Shaping a minibinder against MraZ

The surface in question is a mostly helical face of MraZ, a transcriptional regulator from a Clostridiales bacterium, edged by loops and short stretches of strand. The binder is a helical protein of 78 residues.

Target sequence: MDNSENNNSVNNAVTPENNGEKRAKRFIGSFNHGLDSKGRLVIPQGFREKLGETFCIAPSFDFQSVAIYPTEKWEERNETYERLGKLNPALNRYLEQFYALSFDEQTCDAQGRVLLPANIRQKILHDEKEMEITGANDHVRIAAVSSSGDIWNRFKDELPQLLEMIAGLETQKE

Starting binder: SDDDEEYSDFDIRVGYYMIKVLEWRISGQDEFTKEEAKEILDFFKLVVEKKKKKDEEKYKEEIEMLNELIKSLEEALQ

Backbone model:
Amino acid sequence: MDNSENNNSVNNAVTPENNGEKRAKRFIGSFNHGLDSKGRLVIPQGFREKLGETFCIAPSFDFQSVAIYPTEKWEERNETYERLGKLNPALNRYLEQFYALSFDEQTCDAQGRVLLPANIRQKILHDEKEMEITGANDHVRIAAVSSSGDIWNRFKDELPQLLEMIAGLETQKE
Amino acid sequence: SDDDEEYSDFDIRVGYYMIKVLEWRISGQDEFTKEEAKEILDFFKLVVEKKKKKDEEKYKEEIEMLNELIKSLEEALQ
């Protein structure tokens, strides 16, 4: 009999109260859909149900894809980013750019479509029309199909450009 | 000190890598290769060393967070 442990054998899980909600909602799976002429994207039904009535649309932290968070998860991440900004004040201008492309209190329409804001479509999705919609555990990820690639290589190549975008710190210093 | 101001890009890079590793640990979506994890791990160890030499008490919370992320990366490299 092998070691078929399904986790780290650590019972650190904070169980929800004894109500009907037994575990955290998870986003799993991958789907492809196109944007319509107005910039709306059909969200798979399973994802819509987990997002709830309202949600937040934001860039991913590397600005290479779009993230859709349930409102509660969005609020949790904001607390984390605030703490990081206190630990590393140089990040505050980066976080300003991040929040400038973030849109809370978003909803799906009756056909299950979400309107992606125009600056998100232009700056993050580069006006591409074919989207990969992926479950990323606690949020939905939307990326242009054409932008698939080695995430690490893009990360290393784009960090200098990201620093330049934030480089108001160097310009402000001078 | 005056030298701290010349390392502002360094501080941004530290913060950006901390965010990336935190997001990886929380979401599990963007897995690192062993090579990528090793590069970040080495960078974090360098940052911890520099912060300790400069003023360990002042940077205590940052050092503690970096050490937690280092542990997470080391576990992934096993």

Every structure and outcome here is computed, with each edit judged from a predicted interface rather than measured. Each candidate is built from the best binder so far, called the working design, and compared with it. Edits always refer to the binder.

1. What happens with D9H, G15M and L22I in the first helix, plus E36I in the second? The candidate underperforms in silico. Neither it nor the starting binder docks convincingly, so no contacts explain the difference. The start remains the working design.

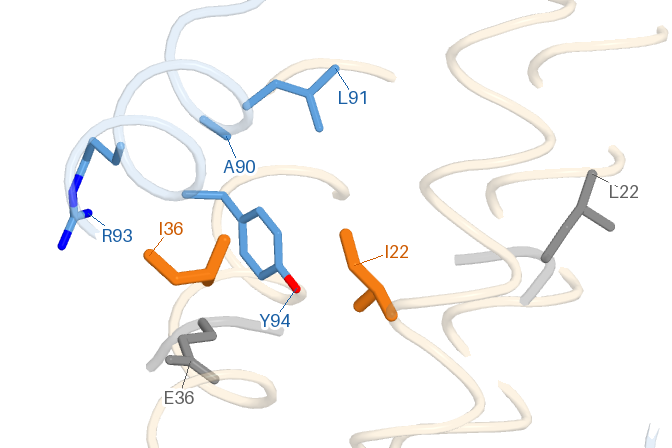
E36I and L22I with the target's Ala90, Leu91, Arg93 and Tyr94, the old binder laid onto the new pose; old side chains are gray, new ones orange and target residues blue. Dashes in these pictures mark polar contacts in a single prediction; the text follows the consensus of the predictions, so the two can differ.

2. How do D11H in the first helix, D30F in a loop and E36W in the second helix fare? Predicted binding is about the same. Three acids become ring-bearing residues, yet the binder's placement stays uncertain, and the edits are dropped.

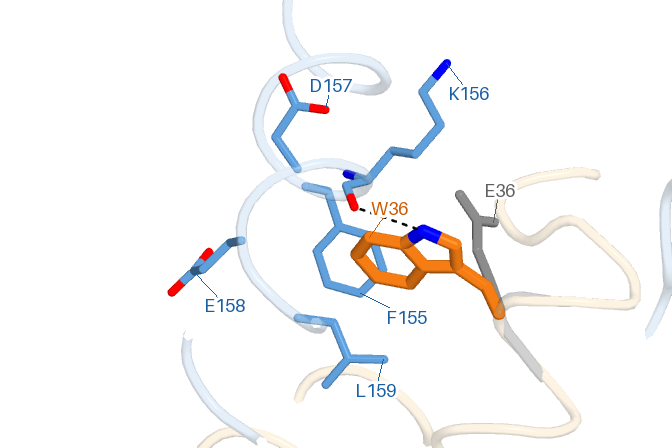
E36W with the target's Phe155 through Leu159, the old binder laid onto the new pose.

3. What does I26M, in the first helix, do alone? Predicted binding is far stronger. The binder now docks convincingly, with Met26 against the target's Glu76 and Arg77. Unbranched and flexible, methionine may fit along the carbon stems of these charged residues better than isoleucine. The edit is kept.

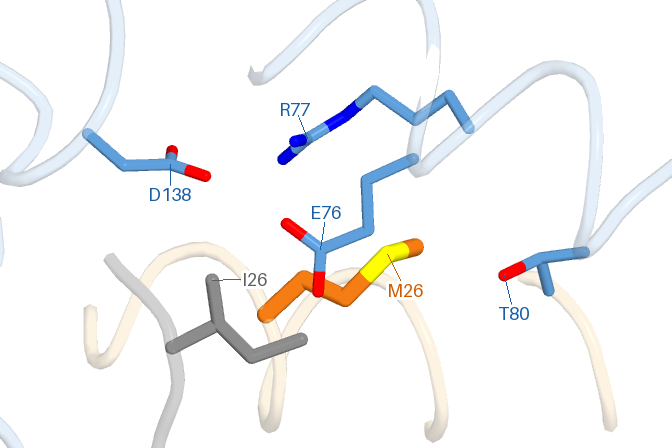
I26M with the target's Glu76, Arg77, Thr80 and Asp138.

4. What follows from D9K and I12F in the first helix, with E62L in the third? The candidate outperforms the working design in silico. Where Ile12 met only the target's Ala90, Phe12 reaches its Leu91, Tyr94, Leu159, Leu162 and Leu163, a hydrophobic patch suited to a broad ring. The binder's Tyr16 also gains the target's Tyr94 and Leu159, while Lys9 and Leu62 only graze the surface. Phe12 is the likeliest contributor, though untested alone. All three edits carry forward.

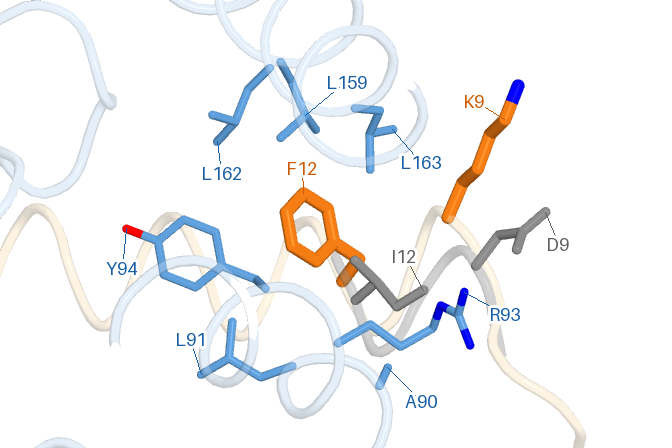
I12F and D9K with the target's Ala90, Leu91, Tyr94, Leu159, Leu162 and Leu163.

5. What about Y7N in a loop, K20I and E23R in the first helix, and E61D in the third? The predicted effect is strongly negative, and the docking becomes uncertain. The binder's Lys20, Glu23 and Glu61 had formed salt bridges with the target's Glu158, Arg77 and Arg83, respectively. Removing one charge and reversing another plausibly spoils this pairing, though no single edit can be blamed. The working design stands.

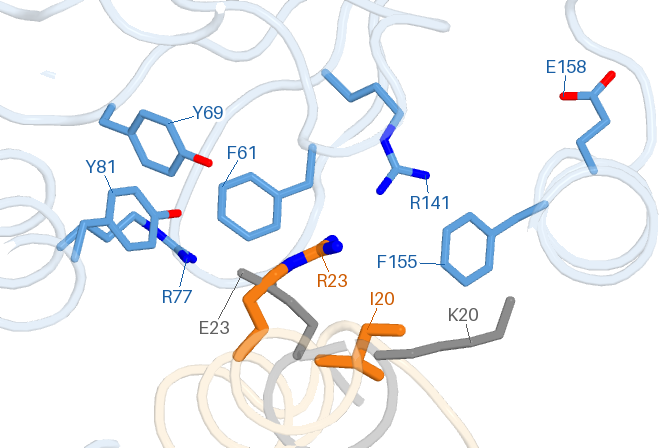
E23R and K20I with the target's Phe61, Arg77, Tyr81, Phe155 and Glu158.

6. Where do the loop edits D3S, E31L and T33S lead, together with M65Y in the third helix? Predicted binding is stronger. Leu31 rests against the target's Phe61, a nonpolar contact that Glu31 lacked. Tyr65 keeps methionine's contacts with the target's Arg83 and Leu84 but gives up Leu87, and neither serine makes lasting contact. The gain cannot be assigned to one edit, and all four join the working design.

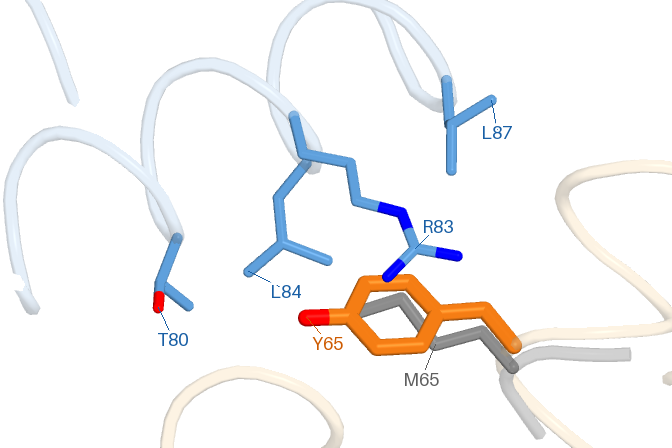
M65Y with the target's Thr80, Arg83, Leu84 and Leu87.

7. How does the binder respond to F12I, M26E and S27T in the first helix, with Q29Y in the next loop? It underperforms badly in silico, and its pose moves. Ile12 retains only the target's Ala90 from the hydrophobic patch. Glu26 forms a salt bridge with the target's Arg77 but sits near its Asp138, a like charge. Thr27 exchanges a hydrogen bond to the target's Asn137 for contact with its Ala136 and His139, and Tyr29 loses touch. Lost burial and charge repulsion may both count. Nothing is kept.

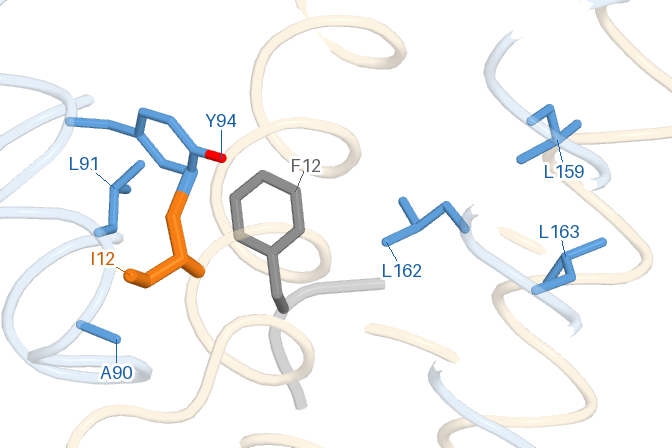
F12I with the target's Ala90, Leu91, Tyr94, Leu159, Leu162 and Leu163.

8. What comes of F12Y, V14A and L22P, all in the first helix? Predicted binding is much weaker. In a shifted pose, Tyr12 meets only the target's Ala90 and Ala167, and Pro22 loses leucine's contacts with the target's Thr80 and Leu84. Position 14 stays marginal. A hydroxyl may suit the greasy patch poorly, and proline tends to disrupt helices, so either could be responsible. The edits are discarded.

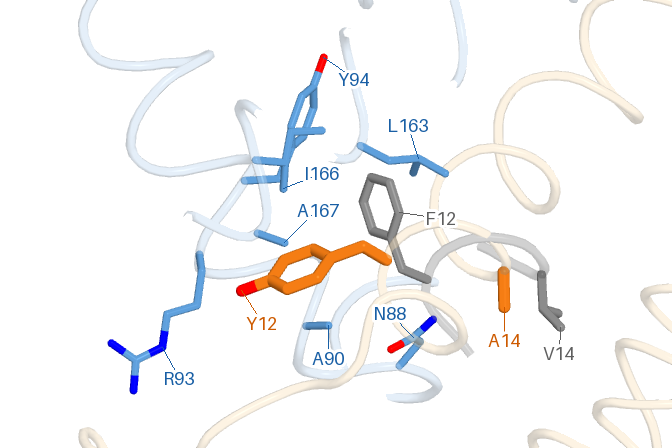
F12Y and V14A with the target's Asn88, Ala90, Tyr94, Leu163 and Ala167.

9. What is the effect of Y16K alone, in the first helix? The predicted effect is large and negative. Tyr16 lay against the target's Phe61, Tyr94, Leu159 and Leu162 and hydrogen-bonded to its Glu158. Lys16 offers only a salt bridge to that glutamate, and as the pose shifts, the binder's Phe12 loses the target's Leu159 and Leu162. A charge pair apparently cannot replace the ring's packing. Tyr16 stays.

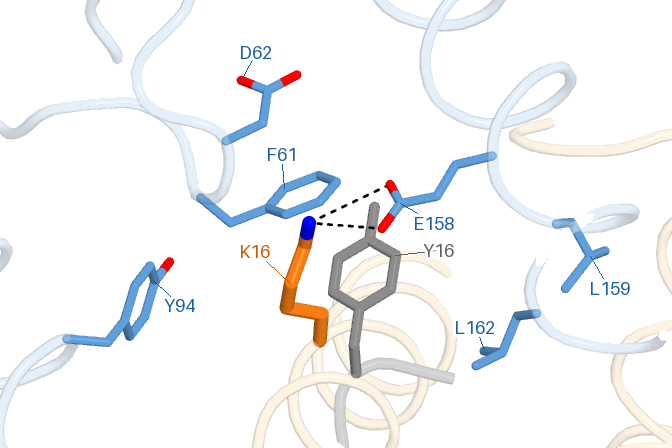
Y16K with the target's Phe61, Tyr94, Glu158, Leu159 and Leu162.

10. How do Y7W in a loop, E36F in the second helix and E61D in the third play out? The candidate underperforms in silico by a wide margin. Position 7 still makes no lasting contact, position 36 still meets the target's Phe155, and the shorter Asp61 only brushes the target's Leu87. The binder shifts, losing contacts from its Arg13, Tyr16 and Ile19, but the small local changes do not explain why. The working design is retained.

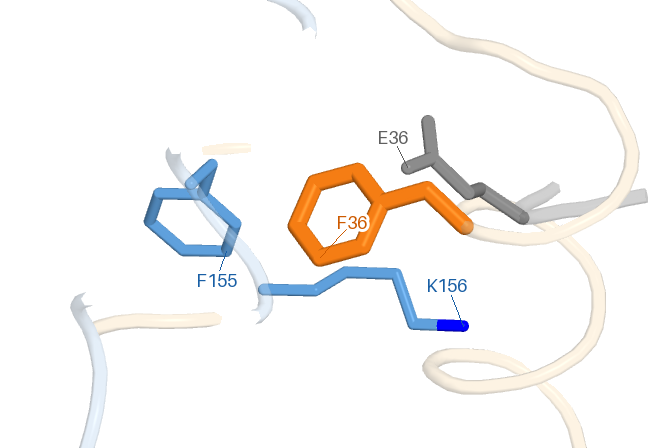
E36F with the target's Phe155 and Lys156.

11. What results from R13Q, Y16F and E23A in the first helix, plus L62Q in the third? Predicted binding is far weaker. Phe16 keeps only the target's Phe61 and Leu162 and cannot hydrogen-bond to its Glu158. Ala23 gives up a salt bridge to the target's Arg77 and a hydrogen bond to its Tyr81. Both glutamines keep their predecessors' contacts, which points to positions 16 and 23 without separating them. None of the edits is adopted.

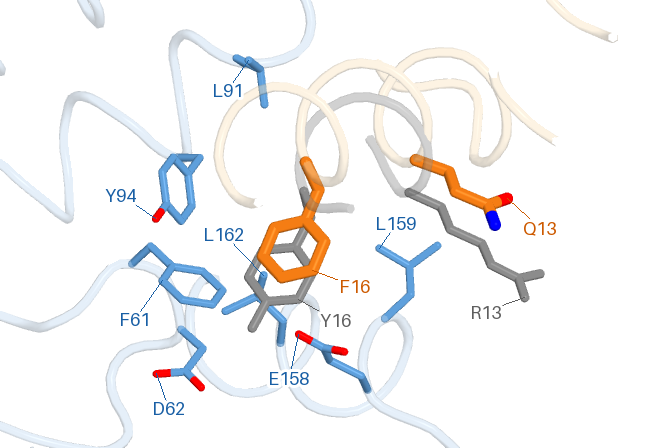
Y16F and R13Q with the target's Phe61, Tyr94, Glu158, Leu159 and Leu162.

12. What about I19R in the first helix, E39R in the second, and E61V and E68Q in the third? The predicted effect is sharply negative, leaving no reliable docking. Ile19 had nestled among the target's Phe61, Tyr81, Leu91 and Tyr94, where burying a charged arginine would probably be costly. The binder's Glu39 and Glu61 also had contacts, with the target's Phe155 and Leu87, so their replacements may contribute. The working design holds.

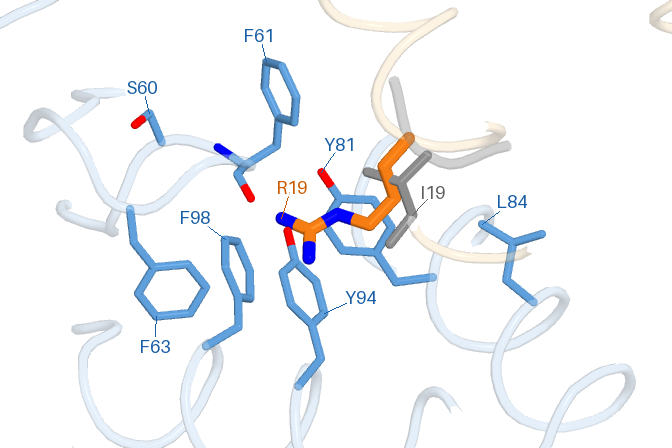
I19R with the target's Phe61, Tyr81, Leu84 and Tyr94, the variant laid onto the earlier pose.

13. What does the loop edit Q29Y do by itself? Predicted binding is essentially unchanged. Tyrosine leans on the target's Ala136 just as glutamine did, suggesting that this edit alone did not cause the decline in candidate 7. Gln29 stays.

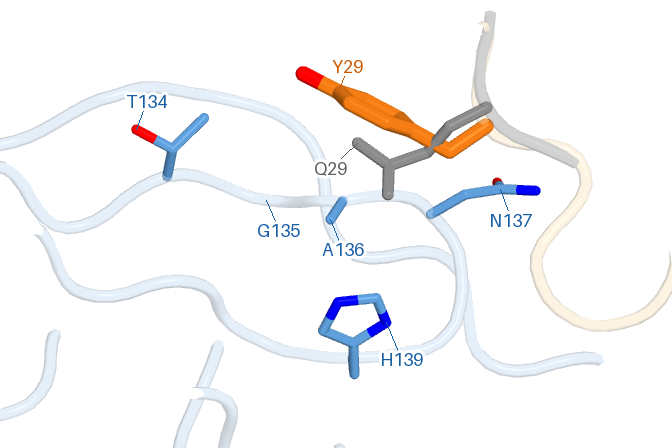
Q29Y with the target's Ala136, Asn137 and His139.

14. How does L31F in a loop fare with E39P and I40L in the second helix and E61I in the third? This combination underperforms in silico. Phe31 loses the target's Phe61, while Ile61 keeps the target's Leu87. Pro39 moves from the target's Phe155 to its Leu159, Leu162 and Leu163, and Leu40 also reaches that Leu162. The binder's Phe12 loses those same three leucines, so the new contacts seem to displace more useful ones. The edits are left behind.

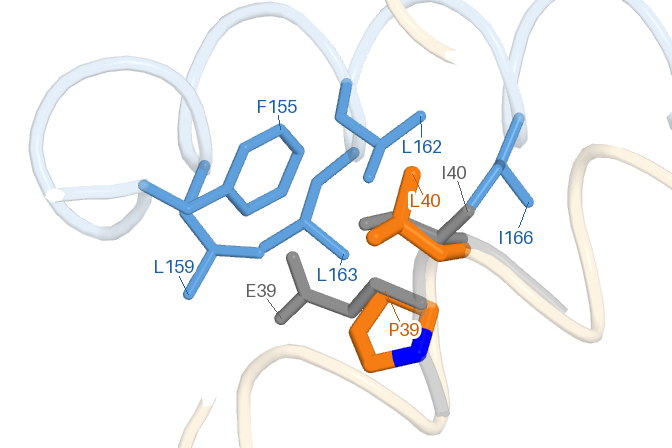
E39P and I40L with the target's Phe155, Leu159, Leu162 and Leu163, the old binder laid onto the new pose.

15. What happens with D11S in the first helix, Q29V in a loop and E36F in the second helix? Predicted binding is much weaker, and the placement turns uncertain. Asp11 had made a backbone-mediated hydrogen bond with the target's Asn88, while Gln29 and Glu36 touched the target's Ala136 and Phe155. E36F also appeared in candidate 10, making it suspect, but it is never tested alone. These edits are set aside.

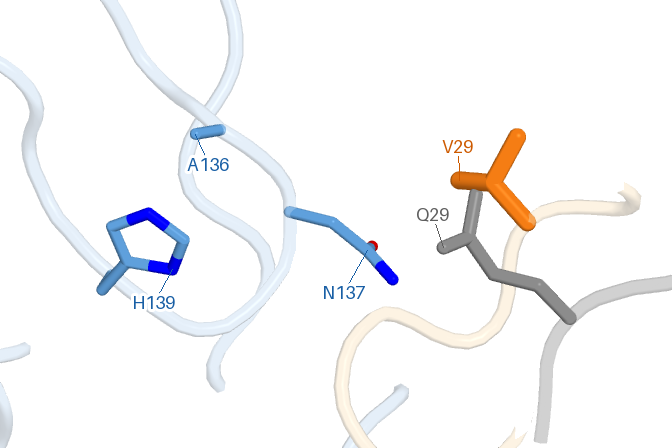
Q29V with the target's Ala136, Asn137 and His139.

The best design overall is candidate 6, carrying D3S, D9K, I12F, I26M, E31L, T33S, E62L and M65Y. It far outperforms the start in silico and has a confidently predicted interface.

Final binder: SDSDEEYSKFDFRVGYYMIKVLEWRMSGQDLFSKEEAKEILDFFKLVVEKKKKKDEEKYKELIEYLNELIKSLEEALQ

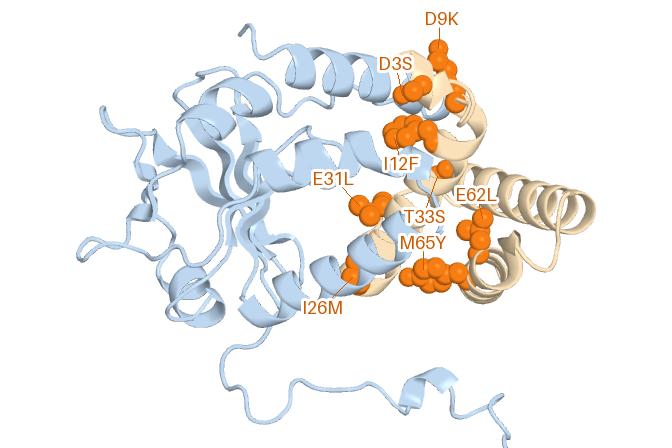
The final complex, with the target pale blue, the binder pale orange and side chains that differ from the start as orange spheres.

The predictions favor a binder whose first helix carries the interface. Phe12 covers the target's leucine-rich patch, Tyr16 combines ring packing with a hydrogen bond to the target's Glu158, and Ile19 fills the space among the target's Phe61, Tyr81, Leu91 and Tyr94. The binder's Leu22 supplies nonpolar contact with the target's Thr80 and Leu84, and flexible Met26 lies along the target's Glu76, Arg77 and Thr80. Around them, a positive Lys20 and a negative Glu23 complement the target's Glu158 and Arg77, while the binder's Leu31 and Tyr65 add flanking contacts.

Only the preferences for methionine over isoleucine at 26 and tyrosine over lysine at 16 rest on single edits; the others are inferred from combinations and contacts. With that caution, the predictions disfavor charge at binder positions 16, 19 and 26, loss of the charge pairs at 20 and 23, proline at 22 or 39, and changes that pull Phe12 from its patch.